Mutations in a minibinder against RsfS

The target is ribosomal silencing factor RsfS from an unclassified Marinobacterium.

Target sequence: MTPMKGNLIYMQDDQLIALVQDALEGMKAKDINLIDVRGRSTVTDYMMVASGTSKRQVAAAAQEVIDKVKEQGLLPMGIEGQTVGDWVLVDLGSIIVHVMMPDARDFYDIERLWSVGDA

Starting minibinder sequence: SNKRLMELIFLAEKQYHRAKKEHPDPRKALEALIKEASEVAGGLTDEKEKGIFEMYAAIGKIRLAFLVKMQQ

Computed backbone of the complex, before any changes:
């Protein structure tokens, strides 16, 4: 169901995913990866991971996600790490977006934590 | 080490889930998430493991600040 009332817009997960992916692609983010964590994490439904080629691009791509979500009438919960730019986290509630420098992405390897399911 | 890290992550998320059930006020649940994740991170020396728990603490802090802002 997609309830759309007043200034509070409820967006289905697939619509929000597409919006976030489009924002990241528009900012030339690399290696955009969607991880379904439903049933595994209690804090969100999806994680979206992408890389930037510089700390400035990482921060700018994360800000673009915020800006595009706001344009659709949704209110992002917040952002962390934008000042440093190695690992920027945008919390949209049902999606947590991670924009990272490639070396930070490889070091923390958060994608492996969720891709290794029940093995 | 990945097994240990997954066990620690599972524990942190389980504590958050329990806190949500025990505290009808979502602020209390978020405070519990922040506290548990920060305490675990503070006790770790492995920077990869610390970063994961600091991520959970950051999520809690973001959401707590968001709730406070929305109540103004």
């Amino acid at each position: 169901m997609t309830p759309m009332k007043g200034n509070l817009i409820y967006m289905q997960d697939d619509q929000l995913i597409a919006l976030v992916q489009d924002a990241l692609e528009g900012m030339k983010a690399k290696d955009i990866n969607l991880i379904d964590v439903r049933g595994r994490s209690t804090v969100t439904d999806y994680m979206m991971v992408a890389s930037g080629t510089s700390k400035r691009q990482v921060a700018a791509a994360a800000q673009e996600v915020i800006d595009k979500v706001k344009e659709q009438g949704l209110l992002p919960m917040g952002i962390e790490g934008q000042t440093v730019g190695d690992w920027v986290l945008v919390d949209l509630g049902s999606i947590i977006v991670h924009v990272m420098m490639p070396d930070a992405r490889d070091f923390y390897d958060i994608e492996r934590l969720w891709s290794v399911g029940d093995a | 080490s990945n097994k240990r890290l997954m066990e620690l992550i599972f524990l942190a998320e389980k504590q958050y889930h329990r806190a949500k059930k025990e505290h009808p006020d979502p602020r209390k649940a978020l405070e519990a998430l922040i506290k548990e994740a920060s305490e675990v991170a503070g006790g770790l020396t492995d920077e990869k493991e610390k970063g994961i728990f600091e991520m959970y603490a950051a999520i809690g802090k973001i959401r707590l600040a968001f709730l406070v802002k929305m109540q103004q």

All structures and outcomes here are computed, so each verdict reflects a predicted interface and not a measured affinity.

1. With the starting binder as the parent, what does R63Q in helix 3 do? It is predicted to weaken binding. Binder R63 forms a salt bridge with target D91 and hydrogen bonds to the backbone of target V43 and G93. Glutamine still touches target M77 and hydrogen bonds to D91, but loses the salt bridge and backbone bonds. New contacts elsewhere with target T42 and V43 do not compensate, suggesting that this site favors a long, positive side chain. The parent keeps R63.

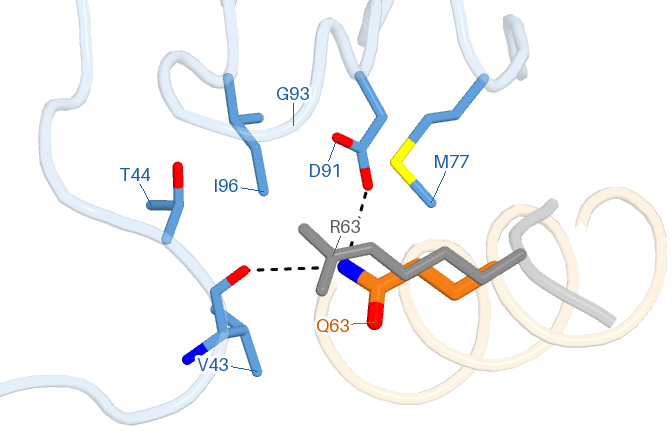
R63Q is shown near target V43, M77, D91 and G93, with the old side chain gray, the new one orange and target residues blue. Each close-up shows one of several predicted models, with close polar atoms joined by dashes; the text counts only contacts that most of the models share.

2. How does K20H in helix 1 compare with the parent? It scores about the same. Binder K20 only grazes target T42, and histidine makes no consistent contact with the target, so there is probably little at stake in this exchange. The mutation is not carried forward.

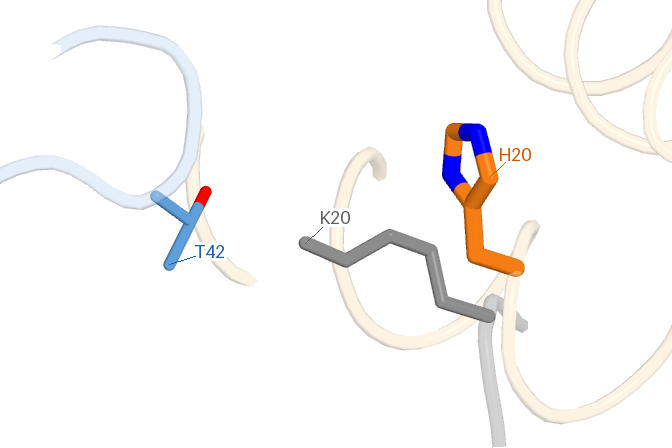
K20H is shown with target T42.

3. What follows from F66L, near the end of helix 3? The predicted effect is negative. The binder's phenylalanine rests against target L75, P76 and M77, whereas leucine reaches only M77. Packing also disappears between binder M70 and target L75, and between binder R63 and target D91. A broad ring probably covers this nonpolar patch better than a smaller, branched side chain. F66 stays.

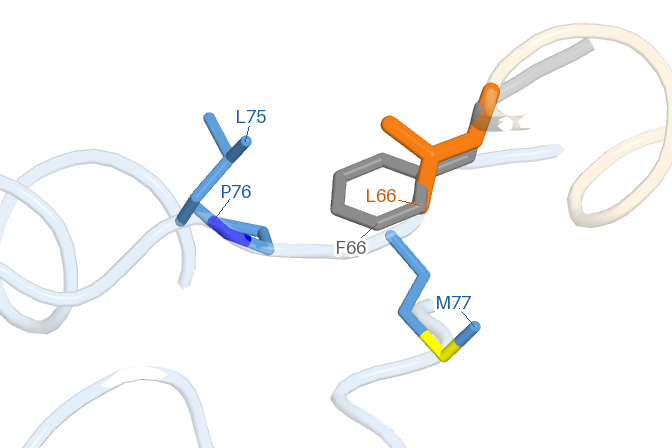
F66L is shown with target L75, P76 and M77.

4. Does R63K in helix 3 change predicted binding? It leaves the prediction essentially unchanged. Lysine preserves the salt bridge to target D91, the backbone hydrogen bond to V43 and the contact with M77, although the bond to target G93 goes. Set beside R63Q, this suggests that positive charge and reach matter more than arginine's particular shape. The parent retains R63.

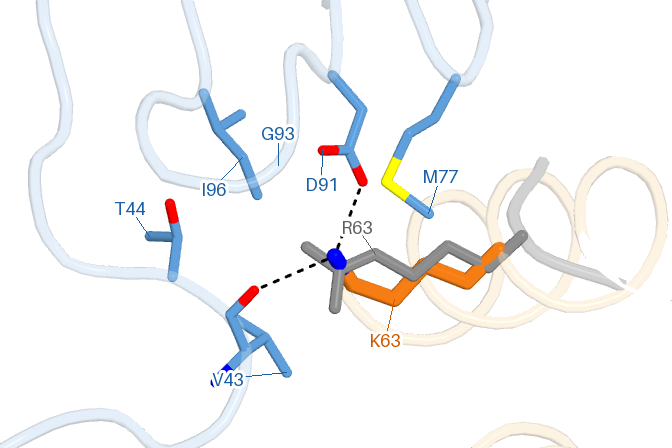
R63K is shown with target V43, M77, D91 and G93.

5. What is the effect of L33V in helix 2? This design scores above the parent. Neither leucine nor the smaller valine contacts the target consistently. Elsewhere, binder E13 gains contact with target W114, while binder R63 loses its packing against target D91. An indirect effect on how the helices sit is possible, but the contacts do not clearly explain the gain. The L33V design becomes the parent.

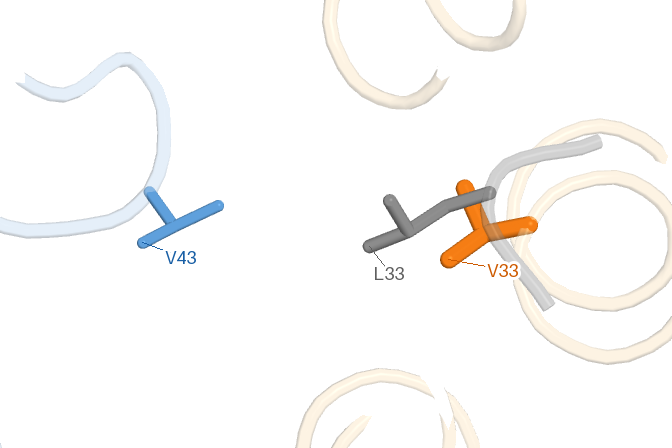
L33V is shown with target V43.

6. How does the new parent respond to K61M in helix 3? The mutation is predicted to strengthen binding. Lysine only brushes target E80, and the uncharged methionine has no lasting target contact. Along helix 1, however, binder N2 now meets target L113, and binder M6 and F10 meet target W114. Meanwhile, binder E13, I52 and M55 lose contact with target W114, L113 and H98, respectively. The benefit may come from this resettling of the interface. K61M joins L33V in the parent.

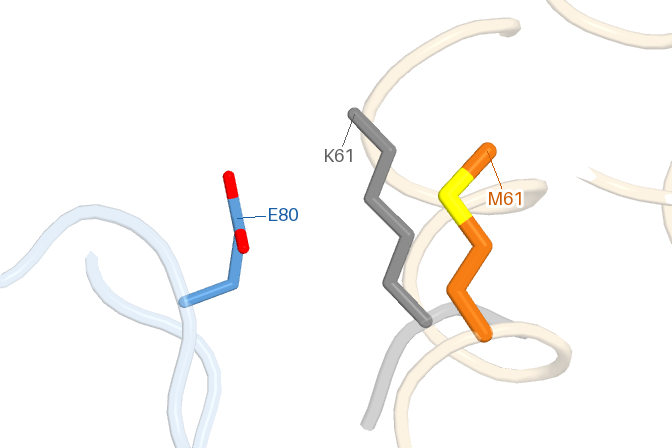
K61M is shown with target E80.

7. What happens when E13K reverses a charge in helix 1? The design scores far below the parent. Binder E13 hydrogen bonds to target S41 and T42, including the T42 backbone, while lysine retains only a contact with target V43. Binder H17 also loses its bond to that backbone, and binder F10 and Y16 lose contact with target W114 and V43, respectively. Glutamate's side chain accepts hydrogen bonds and lysine's cannot, which probably costs the helix its anchor on this loop. E13 stays.

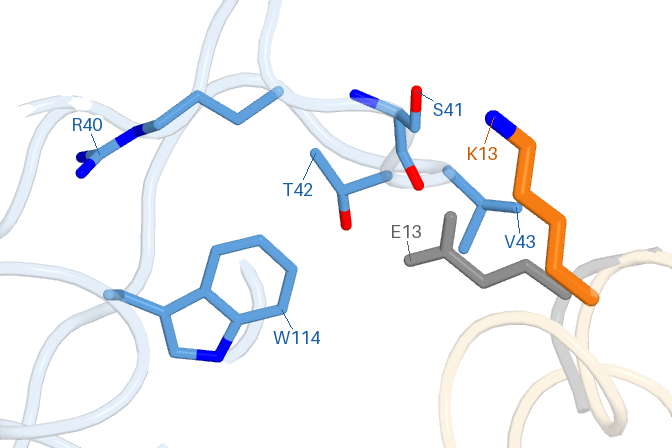
E13K is shown with target S41, T42, V43 and W114.

8. With L33V and K61M in place, how does R63K fare? The predicted effect is again neutral. As before, lysine gives up the backbone bond to target G93 but holds the bond to V43 and the salt bridge to D91, and binder I59 gains contact with target V43. Either positive residue appears to serve in both backgrounds. The parent is unchanged.

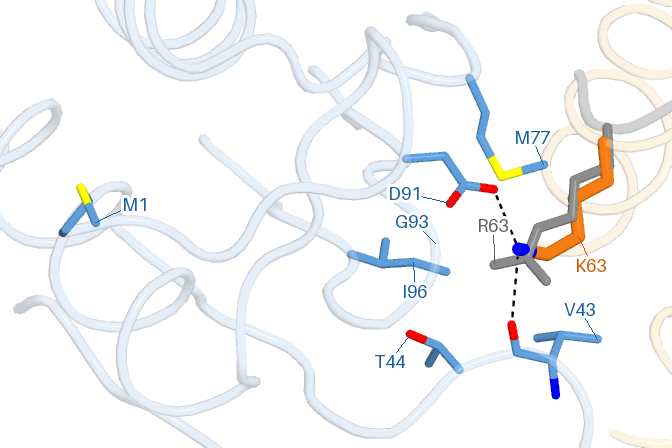
R63K is shown with target V43, T44, M77, D91 and G93.

9. What does I62R in helix 3 do to the prediction? The design scores roughly level with the parent. Isoleucine lies against target M77, G78, I79 and D91. Arginine keeps the G78 contact and adds a hydrogen bond to the I79 backbone and a salt bridge to target E80, while binder R63 loses packing against D91. The polar gains may simply offset the lost packing, especially as charged groups must shed water to pair. I62 is retained.

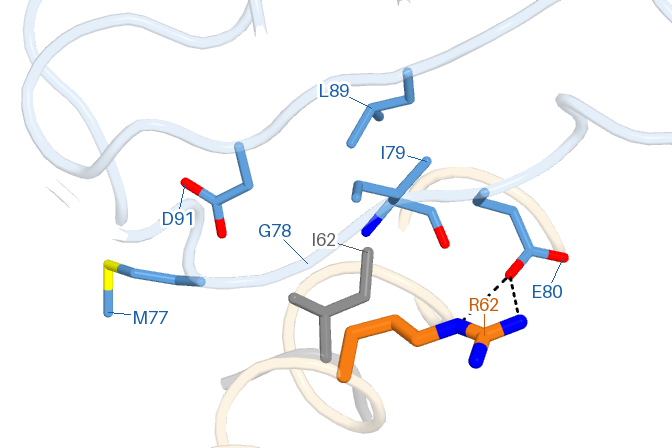
I62R is shown with target M77, G78, I79, E80 and D91.

10. How does L5F, near the start of helix 1, compare? Predicted binding hardly changes. Both side chains lean on target L113, although binder I52 loses contact with target W87 and I110 in this design. The target leucine seems to accept either an aliphatic or an aromatic partner, with no reward for extra bulk. The parent keeps L5.

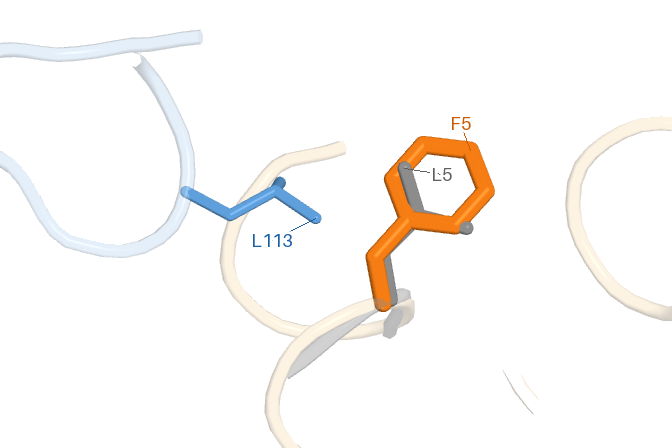
L5F is shown with target L113.

11. Does I62L in helix 3 make a difference? The predicted effect is neutral. Leucine remains against target G78 and I79 but no longer touches M77 or D91. Together with I62R, this suggests that the position tolerates different ways of covering the target strand. The mutation is not adopted.

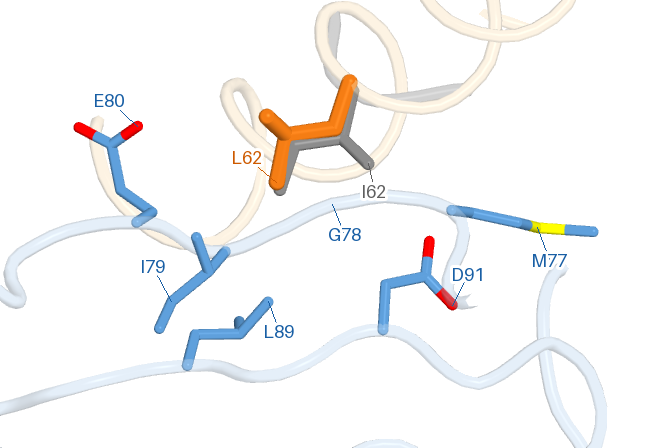
I62L is shown with target M77, G78, I79 and D91.

12. What comes of M70T, at the far end of helix 3? It is predicted to weaken binding. In this parent, methionine makes only marginal contact with target L75, and threonine has no consistent partner, so the contacts explain little. Threonine is branched close to the backbone and generally suits helices less well, which may contribute. M70 stays.

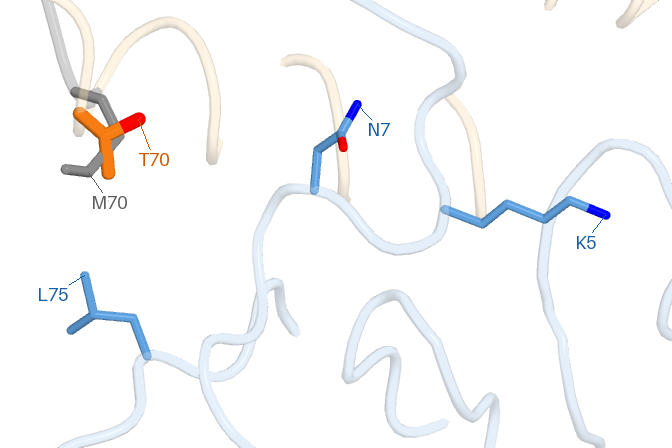
M70T is shown with target K5, N7 and L75.

13. How does L5K in helix 1 fare? The predicted effect is strongly negative. Lysine still touches target L113 and adds a salt bridge to target D109. However, binder N2 loses target L113, and binder M6 and F10 lose target W114. Contacts gained by binder E13, M55 and Y56 do not make up for this. Since phenylalanine is tolerated here, a likely reading is that a charge disturbs the nonpolar seating of helix 1, even when it finds a partner. L5 is retained.

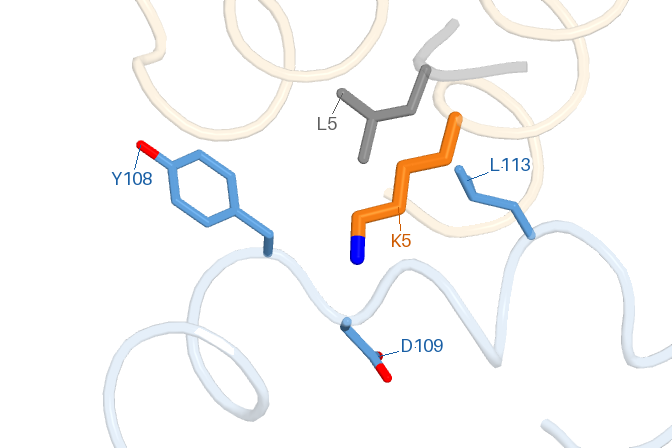
L5K is shown with target Y108, D109 and L113.

14. What is the result of Y56F in helix 3? The mutation is predicted to weaken binding greatly. Tyrosine both rests against target W114 and hydrogen bonds to it. Phenylalanine keeps the ring contact and also touches target V43, but lacks the hydroxyl for that bond. Helix 1 contacts change too: binder N2 and M6 lose target L113, and M6 trades target W114 for V116, while binder I9 gains L113 and binder E13 bonds to W114. The hydroxyl probably helps organize the interface around this tryptophan. The parent keeps Y56.

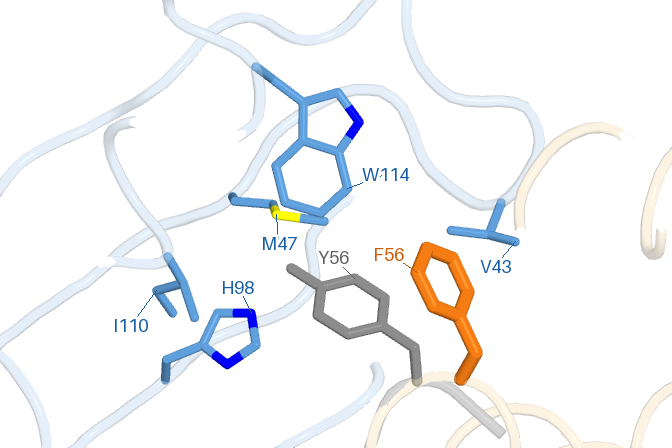
Y56F is shown with target V43, M47, H98, I110 and W114.

15. Where does I52K in helix 3 leave the design? It scores far below the parent. Isoleucine nestles against target W87, Y108 and I110, a largely hydrophobic cluster. With lysine, the binder cannot be placed reliably on the target, so no new contacts can be described. The cost of burying a charge among these side chains is a plausible cause. I52 stays.

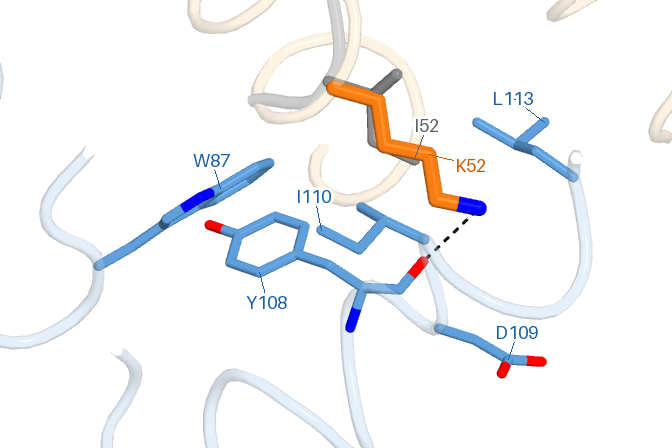
I52K is shown with target W87, Y108 and I110.

16. What does F10Y in helix 1 do? The design scores on a par with the parent. Each ring lies against target W114, and the added hydroxyl forms no new bond to the target. The shared aromatic surface appears to be what this position contributes. The mutation is not carried forward.

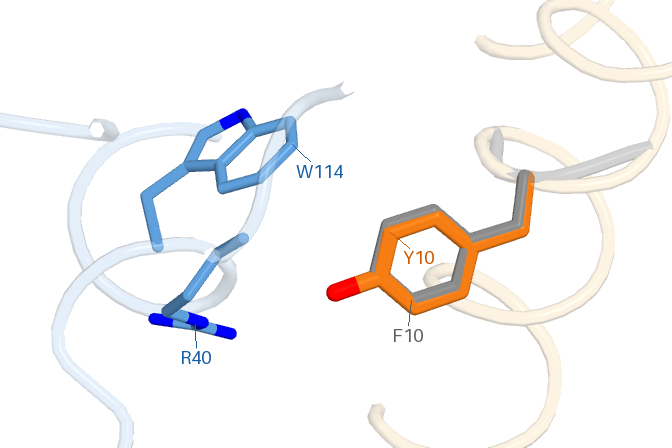
F10Y is shown with target R40 and W114.

17. How does F66Y in helix 3 compare with the parent? Predicted binding is about the same. In this parent, binder F66 touches target M4, L75 and M77, and tyrosine keeps L75 and M77 while losing M4. Given the earlier decline with leucine, an aromatic ring spanning L75 and M77 seems to be the useful feature. F66 is retained.

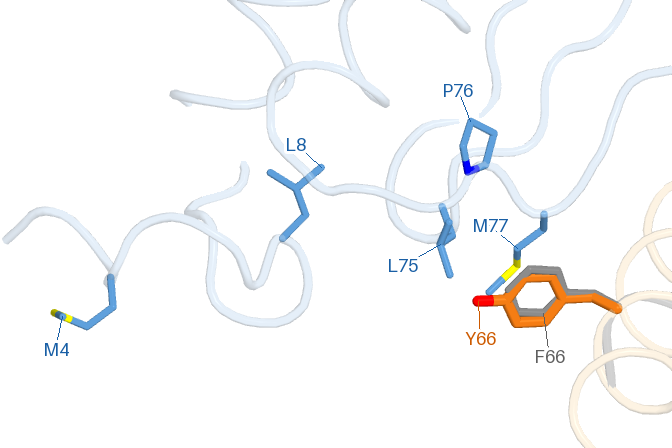
F66Y is shown with target M4, L75, P76 and M77.

The best design overall carries L33V and K61M. It scores far above the starting binder, and its interface is predicted with confidence.

Final sequence: SNKRLMELIFLAEKQYHRAKKEHPDPRKALEAVIKEASEVAGGLTDEKEKGIFEMYAAIGMIRLAFLVKMQQ

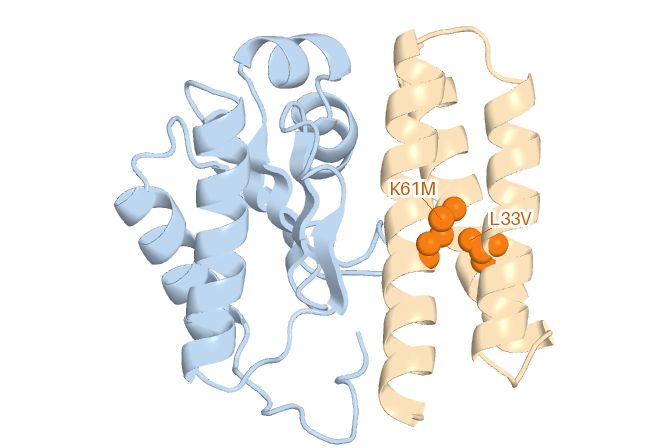
The whole final complex is shown with the target pale blue, the binder pale orange and the side chains that differ from the start as orange spheres.

Against RsfS, the predictions favor a binder that combines nonpolar packing with well-placed polar anchors along helices 1 and 3. On helix 1, they favor a hydrophobic residue at position 5, leucine or phenylalanine, against target L113, and glutamate at position 13 to hydrogen bond with target S41 and T42. Either phenylalanine or tyrosine serves at position 10 against target W114.

On helix 3, they favor isoleucine at position 52 against target W87, Y108 and I110, and tyrosine at 56 with its hydroxyl bonded to target W114. Position 63 does best with arginine or lysine paired with target D91, and position 66 with an aromatic ring over target L75 and M77. Position 62 is more permissive, accepting isoleucine, leucine or arginine. Outside the direct contacts, valine at 33 and methionine at 61 improve predicted binding, probably indirectly.

The changes the predictions most disfavor are lysine at binder positions 5, 13 or 52 and removal of the hydroxyl at 56. Glutamine at 63, leucine at 66 and threonine at 70 carry smaller but clear predicted costs. A new salt bridge is no assurance of a gain, so the predictions favor preserving the existing anchors and packing while also exploring positions that do not touch the target.